The starting design is a 92-residue helical minibinder set against small ribosomal subunit protein bS6 from Nitrospirota.

Target: MNGYETIFIVKPSLSDEEVAKITEKIKGVIQKAGGEVVVTENWGKKKLAYEVRKEKKGTYLIAHFKGTGTTVSELERSYRLDESIIKFITIKIEDEQLGKTLPARDEKPVSSFRDRESVGGR

Starting binder: EEEEEEEEKSIKELILKAFKKLLKKFKGEEKEAIKKFMEEQGLSDPSNKKDFSVNNLDEDKLSKYIPDKSLRKEVKAFIKNVKKEVKKKFLQ

A model of the two together, with the target as the first chain:
Amino acid sequence: MNGYETIFIVKPSLSDEEVAKITEKIKGVIQKAGGEVVVTENWGKKKLAYEVRKEKKGTYLIAHFKGTGTTVSELERSYRLDESIIKFITIKIEDEQLGKTLPARDEKPVSSFRDRESVGGR
Amino acid sequence: EEEEEEEEKSIKELILKAFKKLLKKFKGEEKEAIKKFMEEQGLSDPSNKKDFSVNNLDEDKLSKYIPDKSLRKEVKAFIKNVKKEVKKKFLQ
Repeated sequence: MNGYETIFIVKPSLSDEEVAKITEKIKGVIQKAGGEVVVTENWGKKKLAYEVRKEKKGTYLIAHFKGTGTTVSELERSYRLDESIIKFITIKIEDEQLGKTLPARDEKPVSSFRDRESVGGR
Repeated sequence: EEEEEEEEKSIKELILKAFKKLLKKFKGEEKEAIKKFMEEQGLSDPSNKKDFSVNNLDEDKLSKYIPDKSLRKEVKAFIKNVKKEVKKKFLQ
């Protein structure tokens, strides 16, 4: 079993309820394909760098899960069939990254690779 | 339709450019070992989209091609950085 991060973007016209339903559908797809969902997050509406399927914005949804390459194949097949999902990516990640879905936004005032004291000096 | 294909091509091109920079650091057998890893990952031709998947870019498979532990460690770190850059491009 490998760790994965999947990010999928849905049409901005979806209501919060519709977003929740698609999130549950995606979790069900992962589970049915032998995977285990670790965490899901909704990062909200964001502008796209370029227009995708005539949308200039999208709602960003993130999940971390354990699974296999088959899990990923079934997940991405489901993405392609869902007209509400406009863009997606899935990346194998290390176990230490599982569950850490927040981007390294800066709740830490220091820029992360500044010097040797930022990590090892604990 | 054409835009979806262009985006996948753009991410693959980013990854290929990064690996070409990595290859400039190495010569001889080390360079050829890294090239062979790239071919097995489907990175030999940017126009061939059907063989590549970023979720299959798996640094744990480096031992098949790169027996030297020190070189594997260096290439693993490089791959982690490539995945970061791919994620950034996707999120742009």

The binder's fourth helix lies across the target's sheet, with Phe90 and Leu91 on a hydrophobic patch around target Ile7. The loop bearing Val54 and Asp58 follows the target strand from Ile89 to Lys92, and the binder's N-terminal end reaches target Tyr50, Arg53 and Lys87.

All structures and binding outcomes here are computed rather than measured. Each trial changes the incumbent, the best binder so far, and is compared with it.

## Trial 1

Binder Lys76, in helix 4, has no steady target contact. How does changing lysine 76 to arginine alter the interaction?

Prediction: It is enhanced, and this variant becomes the incumbent. Arg76 forms a salt bridge with target Glu94, probably helped by its longer reach. The pose also shifts, and binder Glu4 trades target Arg53 for Arg80 and Phe88.

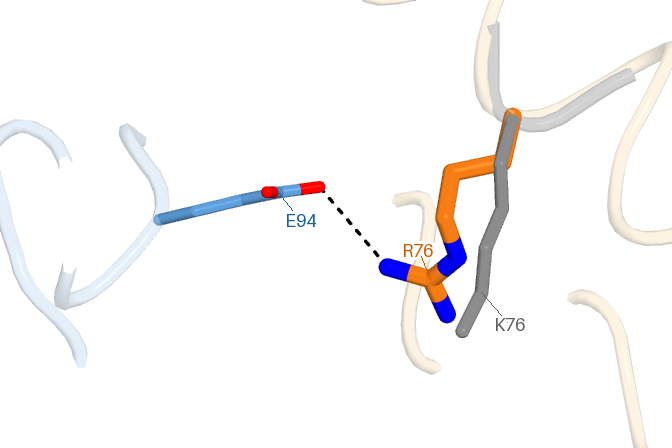
Lysine 76 to arginine beside target Glu94, with the old side chain gray, the new orange and target residues blue. Each close-up shows one of several predicted models, with close polar atoms joined by dashes; some don't hold up in repeat predictions, and the text doesn't count them.

## Trial 2

Binder Leu22, in helix 1, makes no lasting target contact. What happens to binding with leucine 22 to alanine?

Prediction: It gets much weaker. Ala22 makes none either, but the pose moves and binder Glu4 loses its new partners. Leucine may support the binder's own fold.

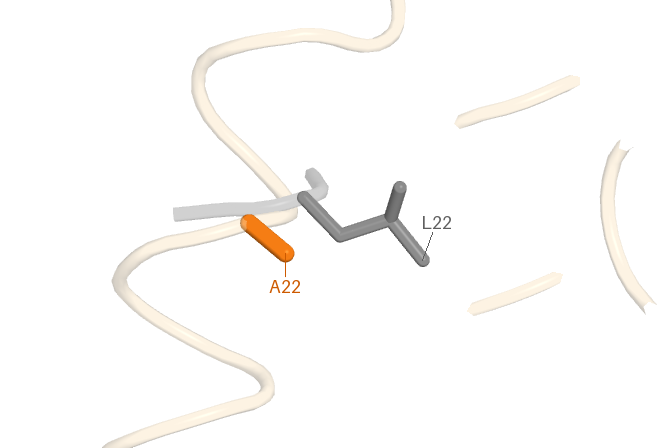
Leucine 22 to alanine, with no target residue close enough to draw.

## Trial 3

Binder Lys21 grazes target Arg114, while Asp58 forms a salt bridge with target Lys92. Does lysine 21 to asparagine, with aspartate 58 to tyrosine, gain or lose affinity?

Prediction: It loses a great deal. No reliable pose emerges. Removing the charge that faces Lys92 is a plausible cause, though neither change is tested alone.

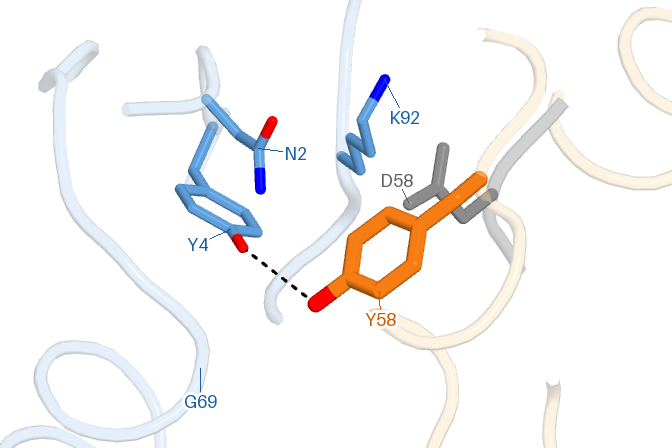
Aspartate 58 to tyrosine, with target Asn2, Tyr4 and Lys92.

## Trial 4

Binder Lys25 has no steady contact, while Lys83 lies against target Ile91 and hydrogen-bonds to the Lys92 backbone. With lysine 25 to phenylalanine and lysine 83 to phenylalanine, is the binder better, worse or equivalent?

Prediction: Far worse. The binder cannot be placed with confidence. Phenylalanine cannot donate that hydrogen bond, which may contribute.

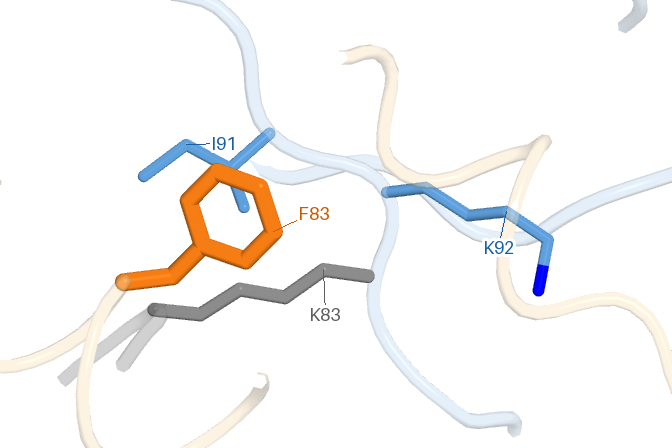
Lysine 83 to phenylalanine, near target Ile91 and Lys92.

## Trial 5

Binder Lys84 has no lasting contact, while Phe90 nestles among target Ile7, Ile9, Lys87, Phe88 and Ile89. Does lysine 84 to asparagine, with phenylalanine 90 to isoleucine, leave binding intact?

Prediction: No, it impairs binding severely. The pose becomes uncertain. Branched isoleucine may fail to fill the flat ring's space, although Asn84 could also weaken the helix.

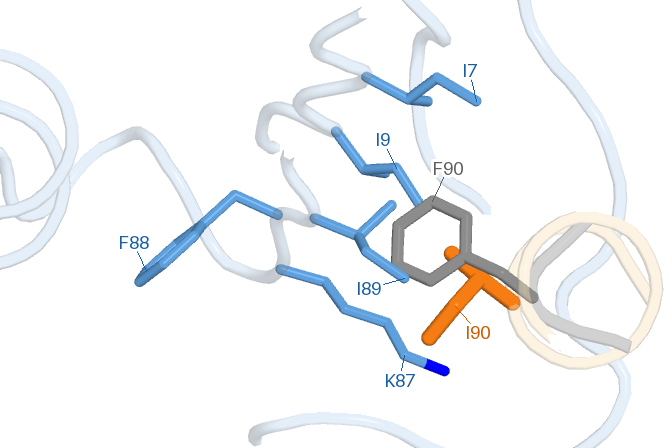
Phenylalanine 90 to isoleucine, among target Ile7, Ile9, Phe88 and Ile89.

## Trial 6

Binder Glu4 pairs with target Arg80 and touches Phe88, while Lys83 holds target Ile91 and the Lys92 backbone. How do glutamate 4 to glutamine and lysine 83 to glutamate alter the interaction?

Prediction: It is greatly diminished. No dependable pose remains. One change removes a bridging charge and the other a hydrogen-bond donor, so either could be responsible.

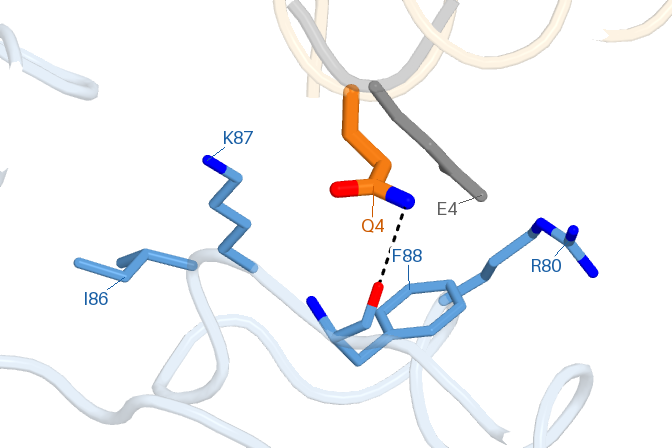
Glutamate 4 to glutamine, near target Arg80 and Phe88.

## Trial 7

Binder Lys21 brushes target Arg114, and Leu91 sits against target Ile7, Trp43 and Tyr60. What happens with lysine 21 to aspartate and leucine 91 to tryptophan?

Prediction: Binding gets weaker. Asp21 finds no partner. Trp91 keeps leucine's contacts and adds target Lys46, but binder Lys87 leaves target Ile7, suggesting that the larger ring crowds the patch.

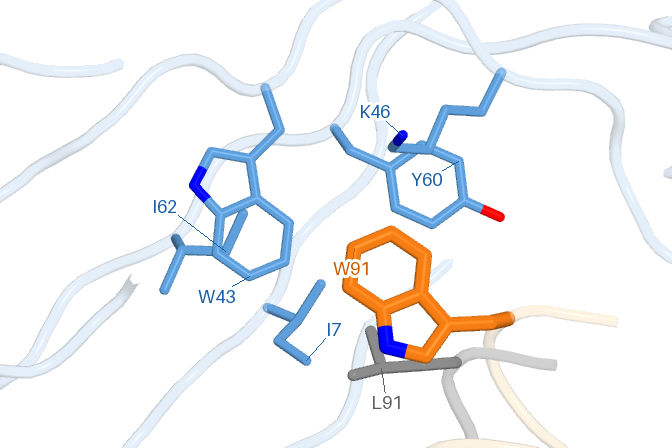
Leucine 91 to tryptophan, with target Ile7, Trp43, Lys46 and Tyr60.

## Trial 8

Binder Asn55 touches target Val72 and Thr90, sharing a backbone hydrogen bond with the latter. Binder Lys87 touches target Ile7 and forms a salt bridge with Glu5. Does asparagine 55 to serine, with lysine 87 to arginine, gain or lose affinity?

Prediction: It gains affinity, and both changes enter the incumbent. In a shifted pose, Ser55 gives up Val72 but keeps Thr90. Arg87 leaves Ile7, keeps Glu5 and hydrogen-bonds to the target's Leu102 backbone. Either change may account for the gain.

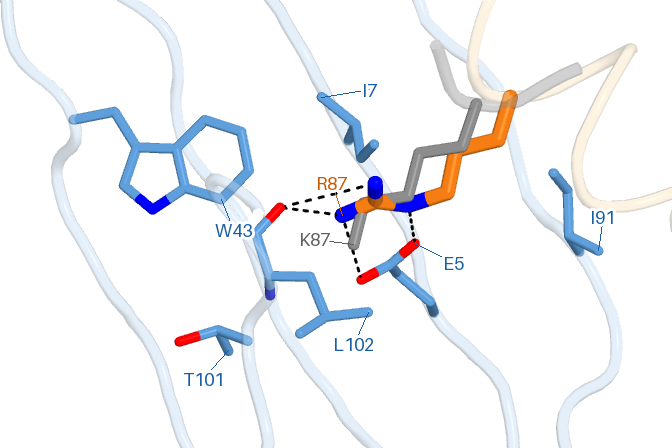
Lysine 87 to arginine, with target Glu5, Ile7 and Leu102.

## Trial 9

Binder Glu59 sits near the like-charged target Glu94, and Lys83 meets target Ile91 and the Lys92 backbone. Do glutamate 59 to aspartate and lysine 83 to methionine make a better, worse or equivalent binder?

Prediction: A much worse one. Asp59 withdraws from Glu94, and Met83 keeps Ile91 but loses the hydrogen bond. The pose shifts, pulling binder Ser55 off target Thr90. Lysine's amine seems important, though every replacement at 83 accompanies another change.

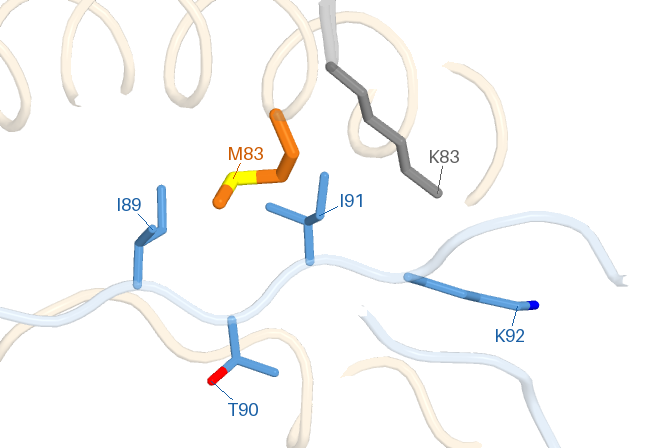
Lysine 83 to methionine, beside target Ile91 and Lys92.

## Trial 10

Binder Asp60, in helix 3, forms a salt bridge with target Lys92. Does aspartate 60 to lysine leave binding intact?

Prediction: No, it impairs binding. Lys60 puts a positive charge beside Lys92, probably turning attraction into repulsion.

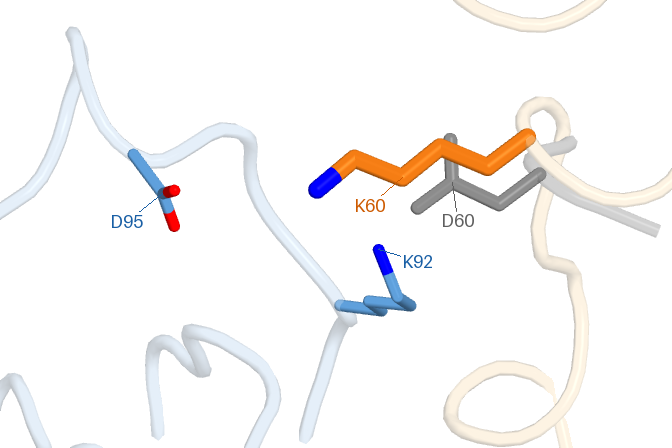
Aspartate 60 to lysine, near target Lys92 and Asp95.

## Trial 11

Binder Leu16, in helix 1, has no steady target contact. How does leucine 16 to lysine alter the interaction?

Prediction: Its strength is about the same, so the incumbent stays. Lys16 is also clear of the target, and contacts lost by binder Val54 may be offset by gains at Ser55 and Arg87.

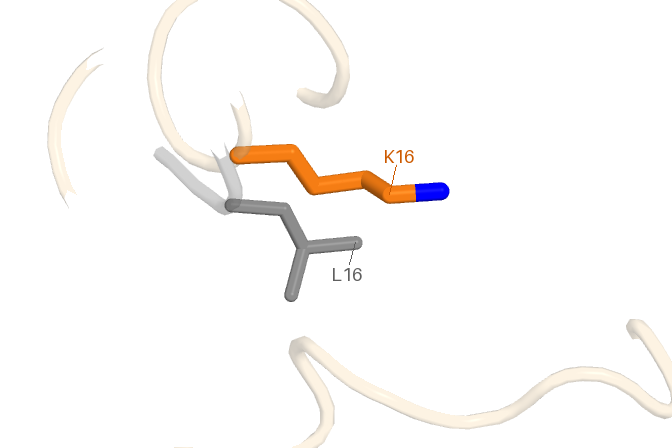
Leucine 16 to lysine, with no target residue near enough to show.

## Trial 12

Binder Glu59 lies near target Glu94, and Leu91 rests on target Ile7, Trp43 and Tyr60. What happens with glutamate 59 to glutamine and leucine 91 to glutamate?

Prediction: Binding gets far weaker. Gln59 gains a hydrogen bond to Glu94, but Glu91 only skims the hydrophobic patch. A charge on that nonpolar surface is the likelier cause.

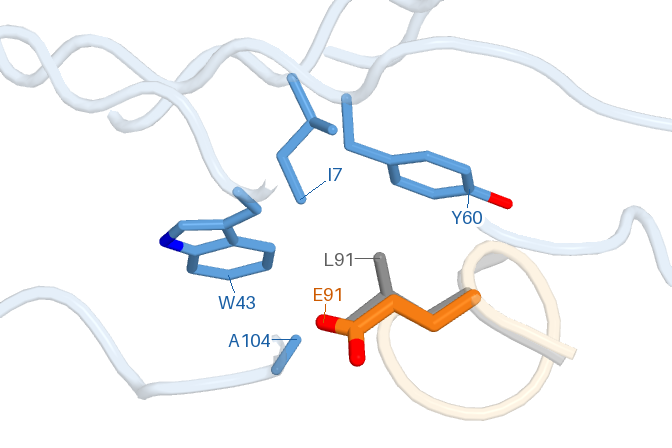
Leucine 91 to glutamate, facing target Ile7, Trp43 and Tyr60.

## Trial 13

Binder Val54 touches target Ile89 and Ile91, while Arg87 engages target Glu5 and the Leu102 backbone. Does valine 54 to isoleucine, with arginine 87 to lysine, gain or lose affinity?

Prediction: Neither; affinity is roughly unchanged, and the incumbent stands. Ile54 keeps valine's partners. Lys87 swaps Leu102 for Ile7 and retains Glu5, suggesting that either positive residue can serve.

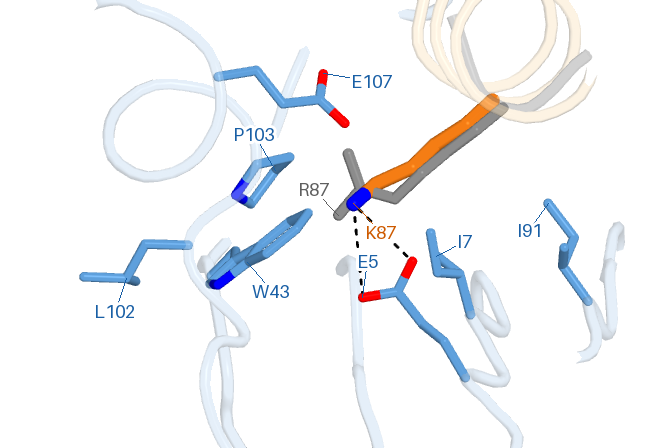
Arginine 87 to lysine, with target Glu5, Ile7 and Leu102.

## Trial 14

Binder Lys80, in helix 4, forms a salt bridge with target Glu94. Is lysine 80 to arginine better, worse or equivalent?

Prediction: Equivalent, so lysine stays. Arg80 preserves the bridge, which probably depends more on charge than shape.

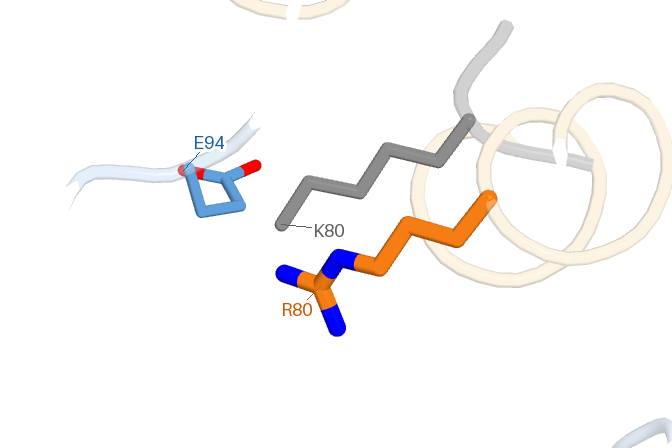
Lysine 80 to arginine, beside target Glu94.

## Trial 15

Binder Glu7, in helix 1, forms a salt bridge with target Lys87. Does glutamate 7 to methionine leave binding intact?

Prediction: Yes, essentially untouched, and the incumbent remains. Met7 leans on target Tyr50 instead, perhaps making up for the lost bridge.

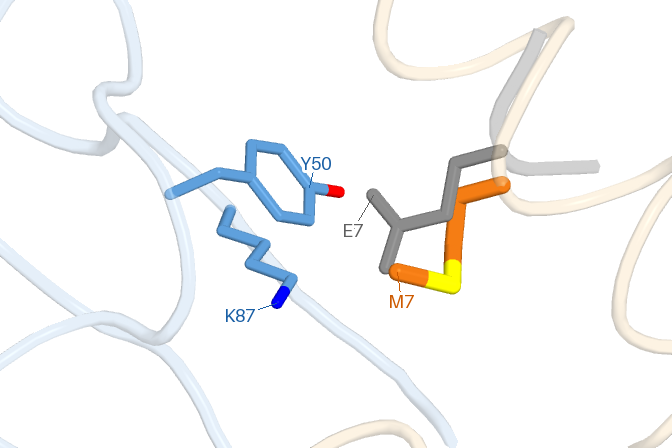
Glutamate 7 to methionine, with target Tyr50 and Lys87.

## Trial 16

Binder Arg87 bonds to target Glu5 and the Leu102 backbone. How does arginine 87 to asparagine alter the interaction?

Prediction: It is diminished. Short, neutral Asn87 only grazes target Glu5, Ile7 and Ile91. The salt bridge, which lysine and arginine both make, is probably the important loss.

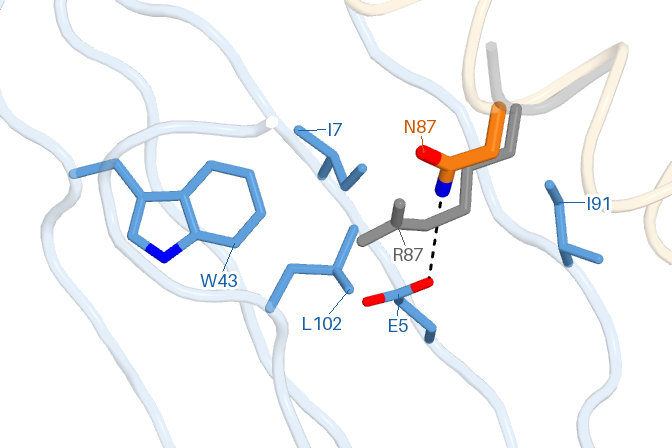
Arginine 87 to asparagine, near target Glu5, Ile7 and Ile91.

## Trial 17

Binder Asp60 pairs with target Lys92. Binder Phe90 fits among target Ile7, Ile9, Phe88 and Ile89, with a backbone hydrogen bond to Lys87. What happens with aspartate 60 to asparagine and phenylalanine 90 to tyrosine?

Prediction: Binding weakens sharply. Asn60 loses the salt bridge, and Tyr90 touches only Lys87 and Ile89, without the hydrogen bond. Its hydroxyl may suit the nonpolar site poorly, but both changes could contribute.

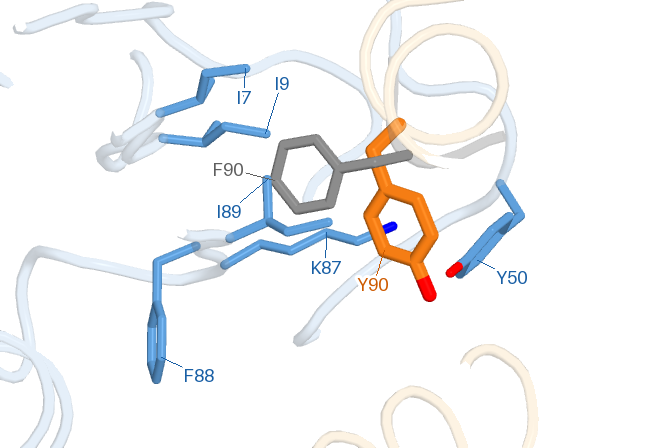
Phenylalanine 90 to tyrosine, with target Ile7, Ile9, Lys87 and Ile89.

## Trial 18

Binder Asp58 pairs with target Lys92, and Arg87 with target Glu5 and the Leu102 backbone. Does aspartate 58 to glutamate, with arginine 87 to tyrosine, gain or lose affinity?

Prediction: It loses heavily. No trustworthy pose is found. Tyrosine cannot form the Glu5 salt bridge, and the longer acid at 58 may also fit badly.

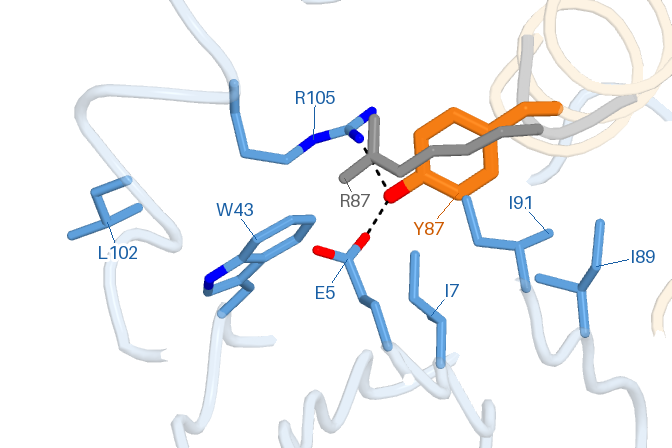
Arginine 87 to tyrosine, near target Glu5, Ile7 and Leu102.

## Trial 19

Binder Glu7 pairs with target Lys87, while binder Lys88 has no steady contact. With glutamate 7 to tyrosine and lysine 88 to arginine, is the binder better, worse or equivalent?

Prediction: Better, and both changes are kept. Tyr7 lies against target Lys87 and hydrogen-bonds to the Phe88 backbone, while Arg88 finds no partner. As the pose shifts, binder Glu5 pairs with target Arg53 and binder Gln92 bonds to the target's Ala49 backbone. Tyrosine's ring and hydroxyl offer a plausible explanation, but it is not tested alone.

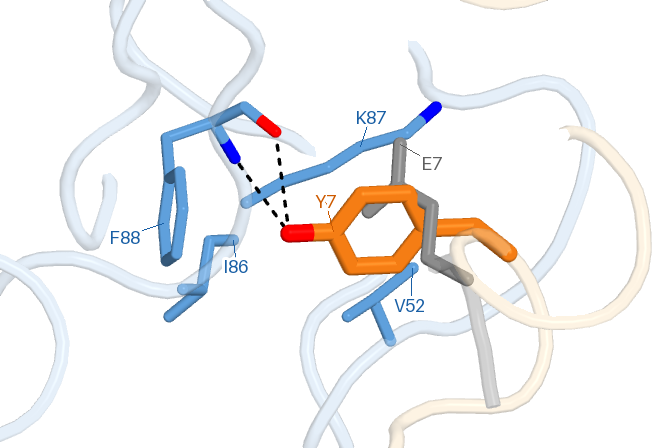
Glutamate 7 to tyrosine, with target Lys87 and Phe88.

## What the target wants

The best design overall comes from trial 19: EEEEEEYEKSIKELILKAFKKLLKKFKGEEKEAIKKFMEEQGLSDPSNKKDFSVSNLDEDKLSKYIPDKSLRKEVRAFIKNVKKEVRRKFLQ

It carries Tyr7, Ser55, Arg76, Arg87 and Arg88 and is predicted to bind far better than the start, with a confidently modelled interface. Arg76's salt bridge is no longer evident in this model.

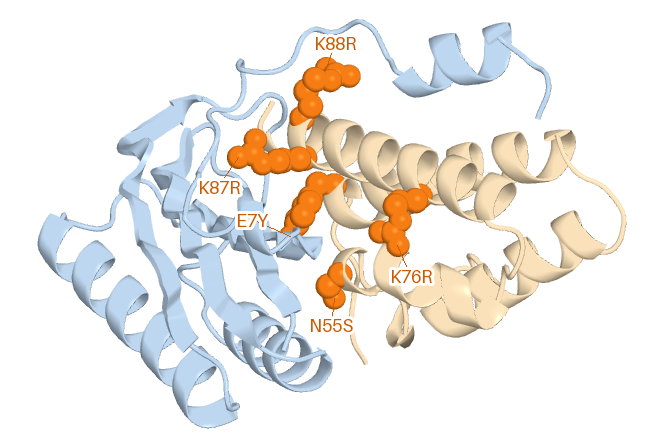
The final complex, with the target pale blue, the binder pale orange and side chains that differ from the start as orange spheres.

The predictions favor a hydrophobic center, with binder Phe90 and Leu91 on the patch around target Ile7. Around it they favor complementary charges: lysine or arginine at binder 87 for target Glu5 and at 80 for Glu94, and aspartates at 58 and 60 for Lys92. Binder Lys83 and Ser55 hold the target's strand through its backbone, Val54 covers target Ile89, and Tyr7 reaches the target's Phe88 backbone.

They disfavor a positive charge at binder 60, a neutral residue at 87 and trimming Leu22 to alanine. On the less certain evidence of paired changes, they also argue against replacing Asp58, Lys83 or Phe90, and against extra bulk or a negative charge at 91.